# Designing a minibinder against a Lacticaseibacillus MPN domain protein

Target, an MPN domain-containing protein from Lacticaseibacillus: MTNINIDELPRVNVTDVTRELVTRLFGAANLTDQIAVNSICVRYPHMAGLAVADEDELAALNGVGPERARLLIAAVDAGEYAVRNLTFAQNQVVSSDQLGELLVRRMSGLIQEQMLVFFLNVKNEIIEEQTMFKGSIESSVTDQRVILRRALLLGSSRLIIAHNHPSGSLHPSAEDEEATSHLFAAGQIVGVNLLDHIIVGRDDYLSFREEGEL

Starting minibinder: DELLELARWFERRGGPEDLAYARQVRAARGAAERYRDSGDAADLREAHARLFEVYTAARRTFTTPEEERQLSALRKMMRRLYRRANPGSPFSYR

Predicted starting complex, target first:
Amino acid sequence: MTNINIDELPRVNVTDVTRELVTRLFGAANLTDQIAVNSICVRYPHMAGLAVADEDELAALNGVGPERARLLIAAVDAGEYAVRNLTFAQNQVVSSDQLGELLVRRMSGLIQEQMLVFFLNVKNEIIEEQTMFKGSIESSVTDQRVILRRALLLGSSRLIIAHNHPSGSLHPSAEDEEATSHLFAAGQIVGVNLLDHIIVGRDDYLSFREEGEL
Amino acid sequence: DELLELARWFERRGGPEDLAYARQVRAARGAAERYRDSGDAADLREAHARLFEVYTAARRTFTTPEEERQLSALRKMMRRLYRRANPGSPFSYR
């Protein structure tokens, strides 16, 4: 009957703080209005869908008007930008979705396959990022030796690897899966944990960790 | 409604596996609908799990560009459901 929009589904076990946040925002701008706040809370529980809301539609909500609508949209846009850029504020790799989205921007469109290795410390801060070109001729065992040797020399305890598929396909090859499994196992023995392997396609990524393979 | 469109895409393909995938996608959609009304976390986790089952089965055989676009759509839907079910830092490396 009703359309299902995943982005509008309520989050599990989360208190809806929309009223608190919108009240605070309007109060800071001397635009306090409980009718406007109520209208927004009813329309956007948990702020679901607010990030793509149309300004004219917001302004048409009871009590809101064009000034509050512009303010709300600007605040949402500013917050989104701040959060996106905070991901690497401490030179840290914090999550697969944030890293994967960054790597799509960096590596989509590359003509040649290349592999990135992120050598991390226990706080997931980047010690070194190294670029390798896939098709260096040796087996996956040889690549493991090079990667783990460098990790030990750097004192790196955690790794993330990534590579692009110029074809745009995100499907891991059997070689990709085997190399990932072997590097993970060898790394655990020498105290260097492989946290993820990210494959970058044309406009999306695949994370072995998200897939349940790490 | 992405889930409904995905189910219809599988139904149009019409193979026995495609029809099974379509049923699972529709069941995931039903679970998401129940969650919207009930707030019961088990329903949201069911929606994700059913899509994950379709995804892991389909990724073994899907190879054409159109099929890969649908795998990408599935992956994105699963990520969004998982994020809904796990507030905070759901994909954290910690």
């Amino acid at each position: 009957m009703t359309n299902i929009n995943i982005d509008e589904l309520p989050r599990v076990n989360v208190t809806d703080v929309t009223r608190e946040l919108v009240t605070r925002l309007f109060g800071a701008a001397n635009l306090t209005d409980q009718i406007a706040v109520n209208s927004i809370c009813v329309r956007y529980p948990h702020m679901a869908g607010l990030a793509v809301a149309d300004e004219d539609e917001l302004a048409a909500l009871n009590g809101v008007g064009p000034e509050r609508a512009r303010l709300l949209i600007a605040a949402v846009d500013a917050g989104e930008y701040a959060v996106r850029n905070l991901t690497f504020a401490q030179n840290q790799v914090v999550s697969s979705d944030q890293l994967g989205e960054l790597l799509v921007r960096r590596m989509s469109g590359l003509i040649q396959e290349q592999m990135l290795v992120f050598f991390l410390n226990v706080k997931n801060e980047i010690i070194e990022e190294q670029t390798m070109f896939k098709g260096s001729i040796e087996s996956s065992v040889t690549d493991q030796r090079v990667i783990l040797r460098r990790a030990l020399l750097l004192g790196s305890s955690r790794l993330i690897i990534a590579h692009n598929h110029p074809s745009g396909s995100l499907h891991p090859s059997a070689e990709d899966e085997e190399a990932t499994s072997h590097l993970f196992a060898a790394g655990q023995i020498v105290g260097v944990n492989l946290l993820d392997h990210i494959i970058v396609g044309r406009d999306d990524y695949l994370s072995f960790r998200e897939e349940g393979e790490l | 409604d992405e889930l409904l469109e995905l189910a219809r895409w599988f139904e149009r393909r019409g193979g026995p596996e495609d029809l099974a995938y379509a049923r699972q996608v529709r069941a995931a959609r039903g679970a998401a609908e129940r969650y919207r009304d009930s707030g019961d976390a088990a329903d949201l986790r069911e929606a994700h799990a059913r899509l994950f089952e379709v995804y892991t089965a389909a990724r073994r055989t899907f190879t054409t560009p159109e099929e890969e676009r649908q795998l990408s759509a599935l992956r994105k839907m699963m990520r969004r459901l998982y994020r809904r079910a796990n507030p905070g830092s759901p994909f954290s490396y910690r």

The site spans the target's N-terminal stretch (Met1 to Val14), a patch around Val93 to Asp97 and nearby strands, and an acidic C-terminal region including Asp204, Glu210, Glu211 and Glu213. All structures and outcomes here are computed predictions, with no experiment behind them. Each round makes substitutions in the current lead, the best binder so far.

## Round 1: F52Y and R79D

Problem: Would F52Y with R79D be a step backward?

Solution: Yes, predicted binding worsens. The binder's helix 4 Arg79 forms salt bridges with the target's Asp204 and Glu210, which aspartate would probably repel. Helix 3 Phe52 only grazes the target's Glu211. The variant cannot be placed reliably, and the two effects cannot be separated.

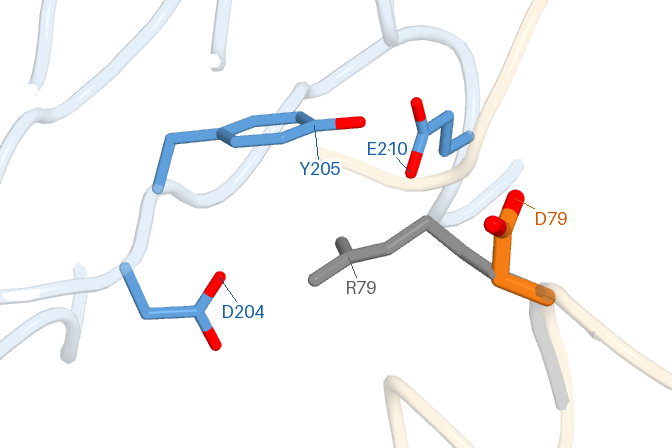
R79D, overlaid on the earlier pose, near Asp204, Tyr205 and Glu210, with the old side chain gray, the new one orange and target residues blue. The close-ups each come from a single predicted structure, whose polar contacts are dashed; the text counts only contacts that most of the models share.

## Round 2: L44I and L81F

Problem: True or false: L44I with L81F strengthens binding.

Solution: False; predicted binding is essentially unchanged. The binder's Leu44 (helix 3) brushes the target's Leu9 and Val12, and Leu81 (helix 4) rests against the target's Ile6. Neither replacement keeps a steady contact, and the pose shifts. The contacts do not explain why this costs so little.

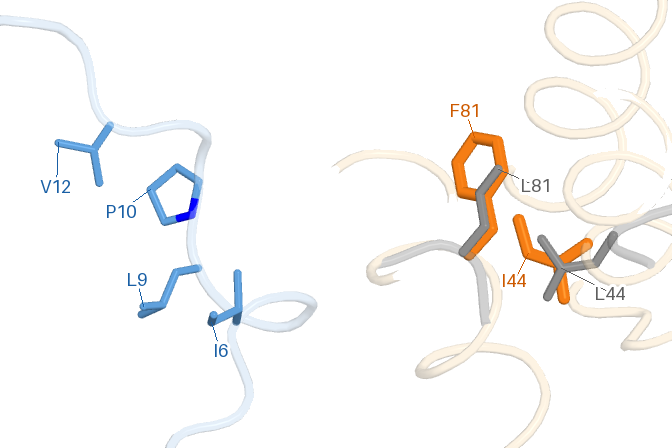
L81F and L44I with the target's Ile6, Leu9, Pro10 and Val12.

## Round 3: Y55L and F91D

Problem: Do Y55L and F91D leave binding unchanged?

Solution: No, predicted binding goes up sharply, and this becomes the current lead. On helix 3, Leu55 gives up tyrosine's hydrogen bond to the target's Glu211. In the binder's tail, Asp91 loses phenylalanine's packing and sits near the target's like-charged Glu210.

Neither looks helpful locally, but the binder's Phe52, Arg59 and Tyr93 gain contacts with the target's Gly212, Glu211 backbone and Asn124, respectively. The pair may let neighboring residues settle better.

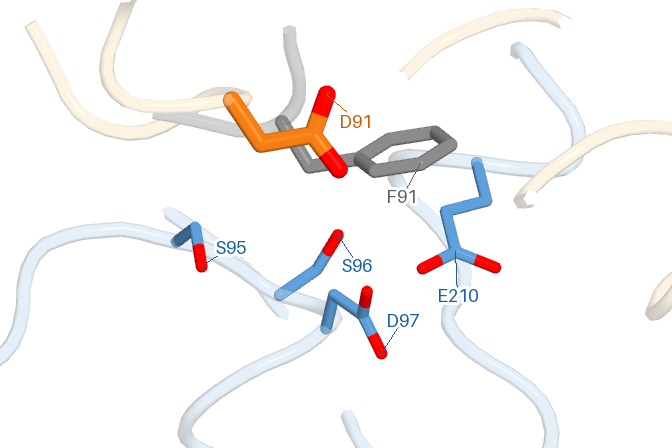
F91D with the target's Ser96, Asp97 and Glu210.

## Round 4: R29K and R59H

Problem: What is the binding outcome of R29K with R59H?

Solution: A large predicted reduction. On helix 2, Lys29 preserves arginine's hydrogen bond to the target's Thr2 backbone. On helix 3, His59 still reaches the target's Glu211 and Glu213, but hydrogen bonds replace the salt bridges. Histidine is mostly neutral, so lost charge is the likelier cause.

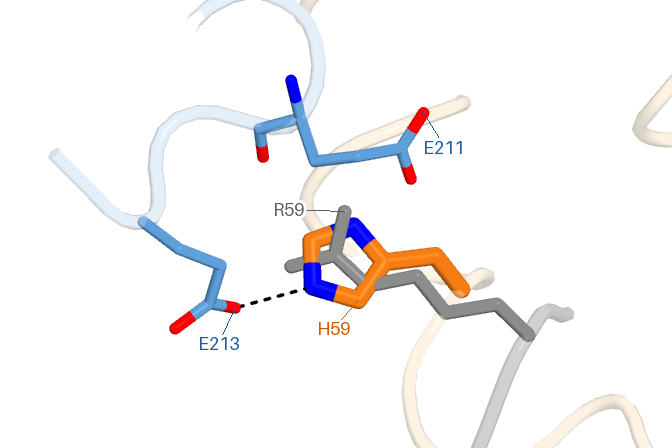
R59H with the target's Glu211 and Glu213.

## Round 5: R79Q and D91G

Problem: Would R79Q with D91G set this binder back?

Solution: Yes, predicted binding worsens greatly, and no dependable pose emerges. Glutamine can hydrogen-bond but cannot reproduce Arg79's salt bridges to the target's Asp204 and Glu210. Glycine may also loosen the binder's tail.

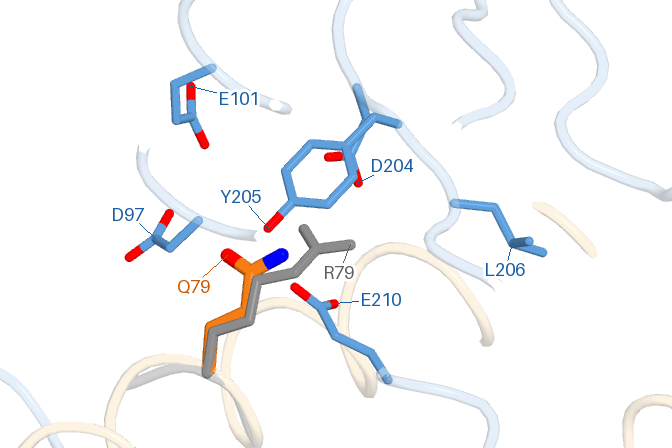
R79Q, overlaid on the earlier pose, near the target's Asp204, Tyr205 and Glu210.

## Round 6: L3F and Y82D

Problem: True or false: L3F with Y82D strengthens binding.

Solution: True, predicted binding improves, and both join Y55L and F91D in the current lead. On helix 1, Leu3 only skims the target's Ile4, whereas the larger Phe3 nestles against both Ile4 and Ile6. Position 82, on helix 4, has no steady contact before or after. Hydrophobic packing plausibly explains the gain, though Phe3 is not tested alone.

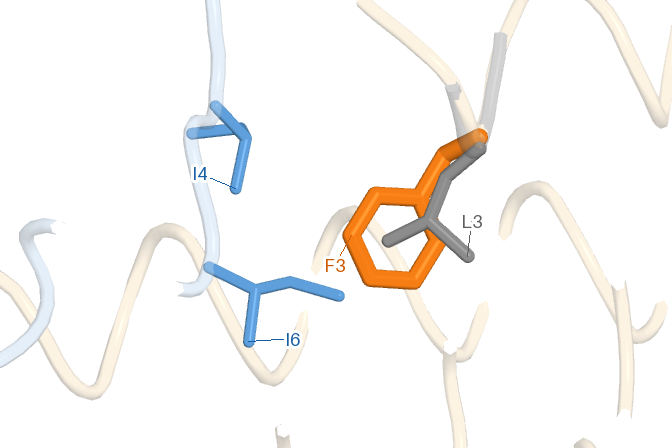
L3F with the target's Ile4 and Ile6, the old binder overlaid on the new pose.

## Round 7: R80K and R83H

Problem: Do R80K and R83H leave binding unchanged?

Solution: No, predicted binding goes down. Both sit on helix 4. Lys80 keeps contact with the target's Ile6 and adds a salt bridge to its Asp7. His83 loses arginine's salt bridge to the target's Asp97, which may outweigh that addition.

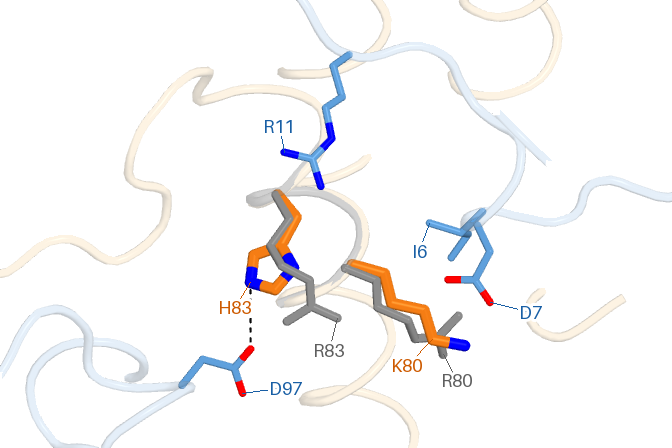
R80K and R83H with the target's Ile6, Asp7, Arg11 and Asp97.

## Round 8: R75F and D91G

Problem: What is the binding outcome of R75F with D91G?

Solution: A large predicted reduction, with no trustworthy pose. Phenylalanine cannot replace the salt bridge from helix 4 Arg75 to the target's Glu211. Asp91's backbone bonds to the target's Ser96 and Arg209, and flexible glycine might make that arrangement costlier. Either could be responsible.

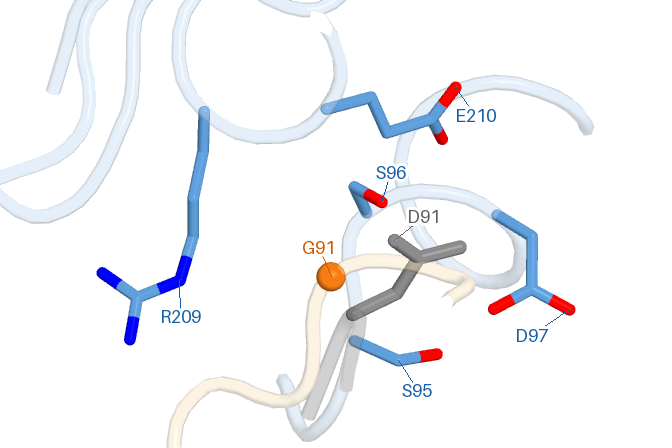
D91G with the target's Ser96, Arg209 and Glu210.

## Round 9: F52Y and R79A

Problem: Would F52Y with R79A be a step backward?

Solution: Yes, predicted binding worsens greatly, leaving the pose uncertain. Alanine can supply neither Arg79's salt bridges nor its side-chain contacts with the target's Tyr205. The binder's Phe52 now lies against the target's Glu211 and Gly212, where an added hydroxyl may also fit poorly.

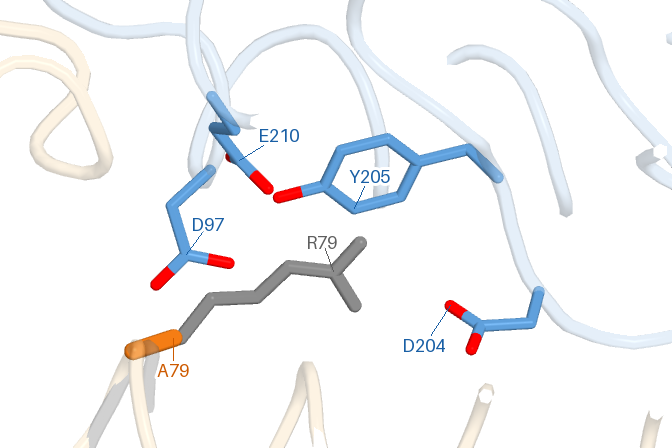
R79A, overlaid on the earlier pose, near the target's Asp204, Tyr205 and Glu210.

## Round 10: E2Q and R79V

Problem: True or false: E2Q with R79V strengthens binding.

Solution: False; predicted binding gets much weaker, and the binder finds no reliable placement. Helix 1 Glu2 has only a glancing contact with the target's Ile6, while valine removes Arg79's charge and reach. Aspartate, glutamine, alanine and valine all accompany declines, suggesting that position 79 needs its positive charge.

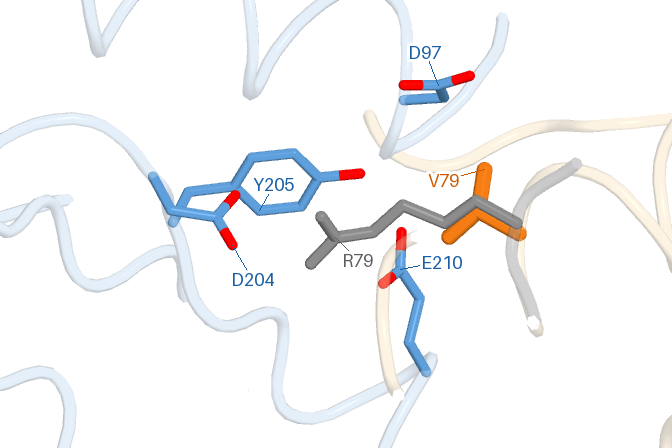
R79V, overlaid on the earlier pose, near the target's Asp204, Tyr205 and Glu210.

## Round 11: Y35F and L81Y

Problem: Do Y35F and L81Y leave binding unchanged?

Solution: No, predicted binding falls steeply. Helix 2 Tyr35 covers the target's Leu9, Pro10 and Val12 and hydrogen-bonds to Pro10's backbone. In the variant the pose shifts: Phe35 meets the target's Ala48, Gly49 and Val52, and Tyr81 trades the target's Ile6 for Val52. The missing hydroxyl or the extra bulk at 81 could be unseating the binder.

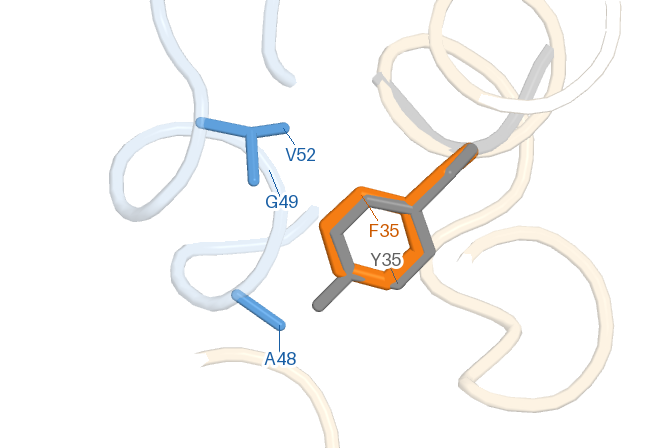
Y35F with the target's Ala48, Gly49 and Val52, the old binder overlaid on the new pose.

## Round 12: R59L and D91R

Problem: What is the binding outcome of R59L with D91R?

Solution: A large predicted reduction, without a credible pose. Leucine cannot form Arg59's salt bridges to the target's Glu211 and Glu213. Arginine at 91 might seem suited to the target's Glu210, but any benefit fails to compensate.

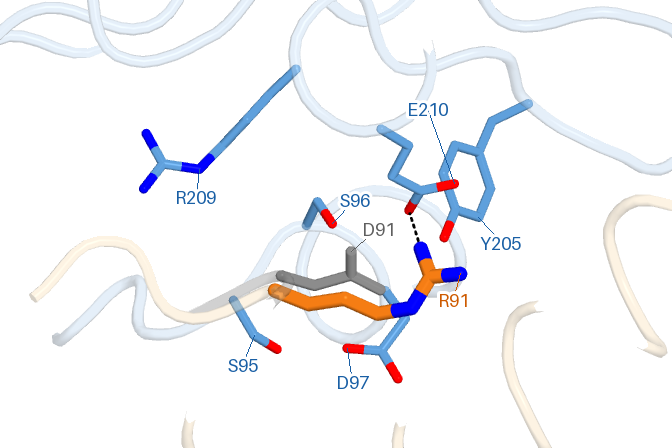
D91R with the target's Ser96, Asp97, Arg209 and Glu210.

## Round 13: R36P and L44G

Problem: Would R36P with L44G be a step backward?

Solution: No, the prediction is more like standing still. Helix 2 loses Arg36's hydrogen bond to the target's Asn3 backbone, and Gly44 lacks leucine's faint contacts. The pose shifts, and the binder's Phe3 leaves the target's Ile4 and Ile6. These losses do not account for the even result, and neither substitution is kept.

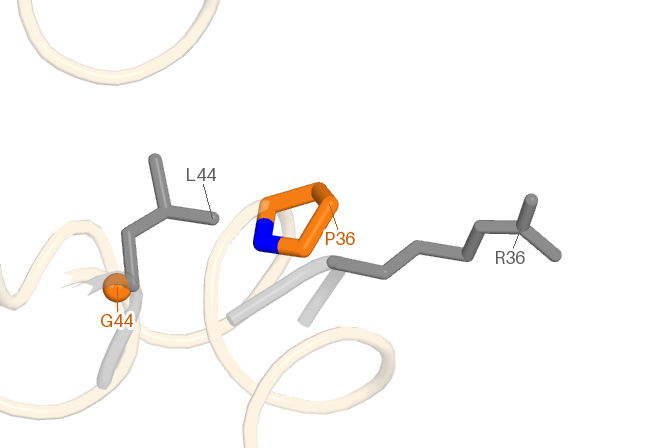
R36P and L44G, the old binder overlaid on the new pose, with no target residue close enough to draw.

## Round 14: A41S and R59D

Problem: True or false: A41S with R59D strengthens binding.

Solution: False; predicted binding gets much weaker, and the pose is unresolved. Serine adds polarity where helix 3 Ala41 meets the target's hydrophobic Val12. Asp59 would face the target's Glu211 and Glu213 with a like charge. As with histidine and leucine, losing Arg59's positive charge probably matters.

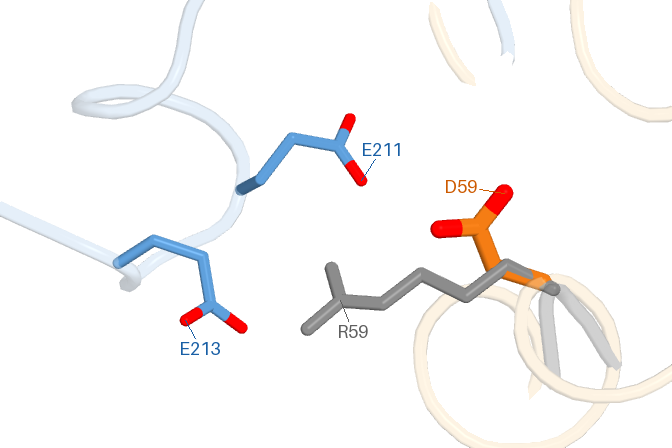
R59D, overlaid on the earlier pose, near the target's Glu211 and Glu213.

## Round 15: D82R and Y93L

Problem: Do D82R and Y93L leave binding unchanged?

Solution: No, predicted binding goes down. Arg82 merely approaches the target's Glu210. In the binder's tail, Tyr93 fits among the target's Val93, Ser95, Ser96, Ile160, Leu195 and Arg209, and hydrogen-bonds to its Asp196. Leucine keeps part of that packing but loses the hydrogen bonds, so it probably underfills the pocket.

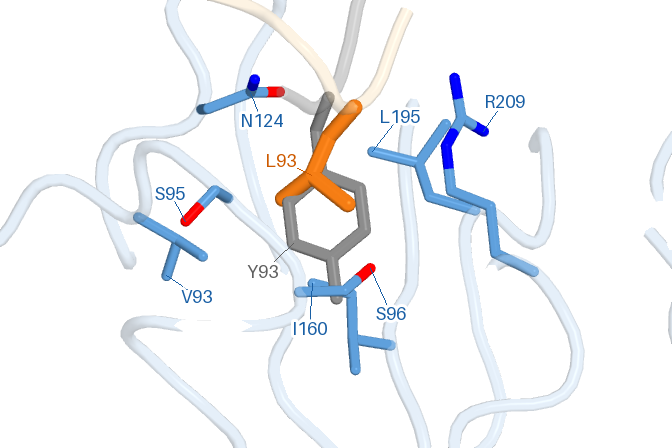
Y93L with the target's Val93, Ser95, Ile160, Leu195 and Arg209.

## Round 16: R36W and S92E

Problem: What is the binding outcome of R36W with S92E?

Solution: A predicted reduction. Trp36 loses the hydrogen bond to the target's Asn3. In the tail, Glu92 loses serine's backbone hydrogen bond to the target's Arg209 and only brushes that residue, so the opposite charges apparently bring little.

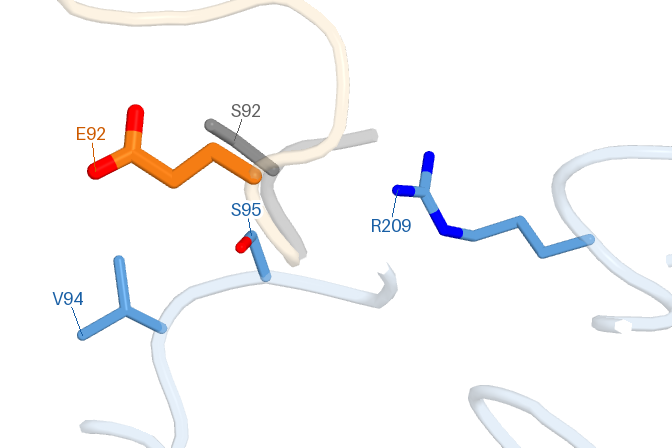
S92E with the target's Val94, Ser95 and Arg209.

## Round 17: R36Y and L55M

Problem: Would R36Y with L55M be a step backward?

Solution: Yes, predicted binding worsens. Tyr36 loses the bond to the target's Asn3, while Met55 presses closer to the target's Glu211. Elsewhere, the binder's Tyr35, Glu68 and Arg84 each lose a contact. The same Asn3 bond disappears with Pro36 without a net penalty, so its loss alone is an incomplete explanation.

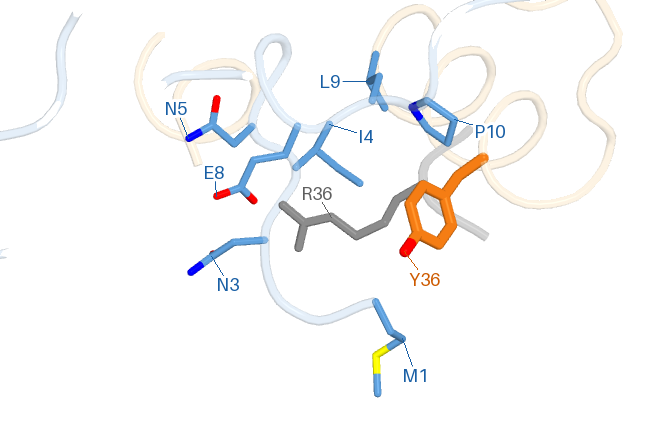
R36Y with the target's Asn3, Ile4 and Asn5.

## The final design

The best design comes from round 6 and carries L3F, Y55L, Y82D and F91D. It has a confidently modelled interface and is predicted to bind far better than the start.

Final sequence: DEFLELARWFERRGGPEDLAYARQVRAARGAAERYRDSGDAADLREAHARLFEVLTAARRTFTTPEEERQLSALRKMMRRLDRRANPGSPDSYR

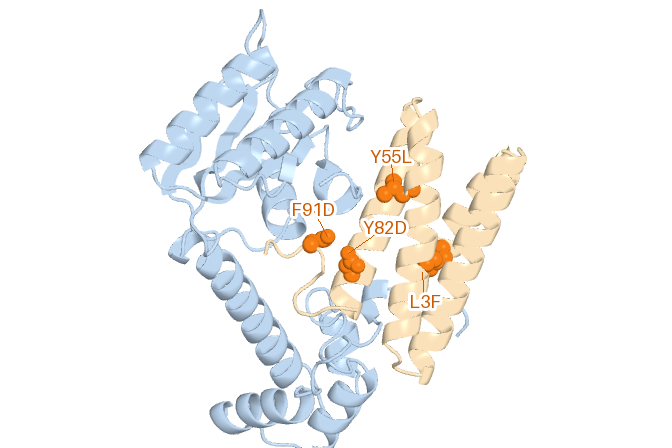
The final complex, with the target pale blue, the binder pale orange and the changed side chains as orange spheres.

## What this target wants

The predictions favor arginine at binder positions 59 and 79, facing the target's acidic C-terminal region, and probably at 75 and at 83, the partner of the target's Asp97. On the target's N-terminal stretch, they favor hydrophobic cover from Phe3, Ala41 and Leu81, with Tyr35 adding a hydrogen bond. In the binder's tail, they favor a pocket-filling Tyr93 beside backbone hydrogen bonds from Asp91 and Ser92. Leu55 and Asp91 are favored as a pair.

Substitutions always come in pairs here, so individual roles remain inferences. With that caveat, the predictions argue against neutralizing or reversing those arginines, shrinking Tyr93, or assuming that one added contact improves the whole interface.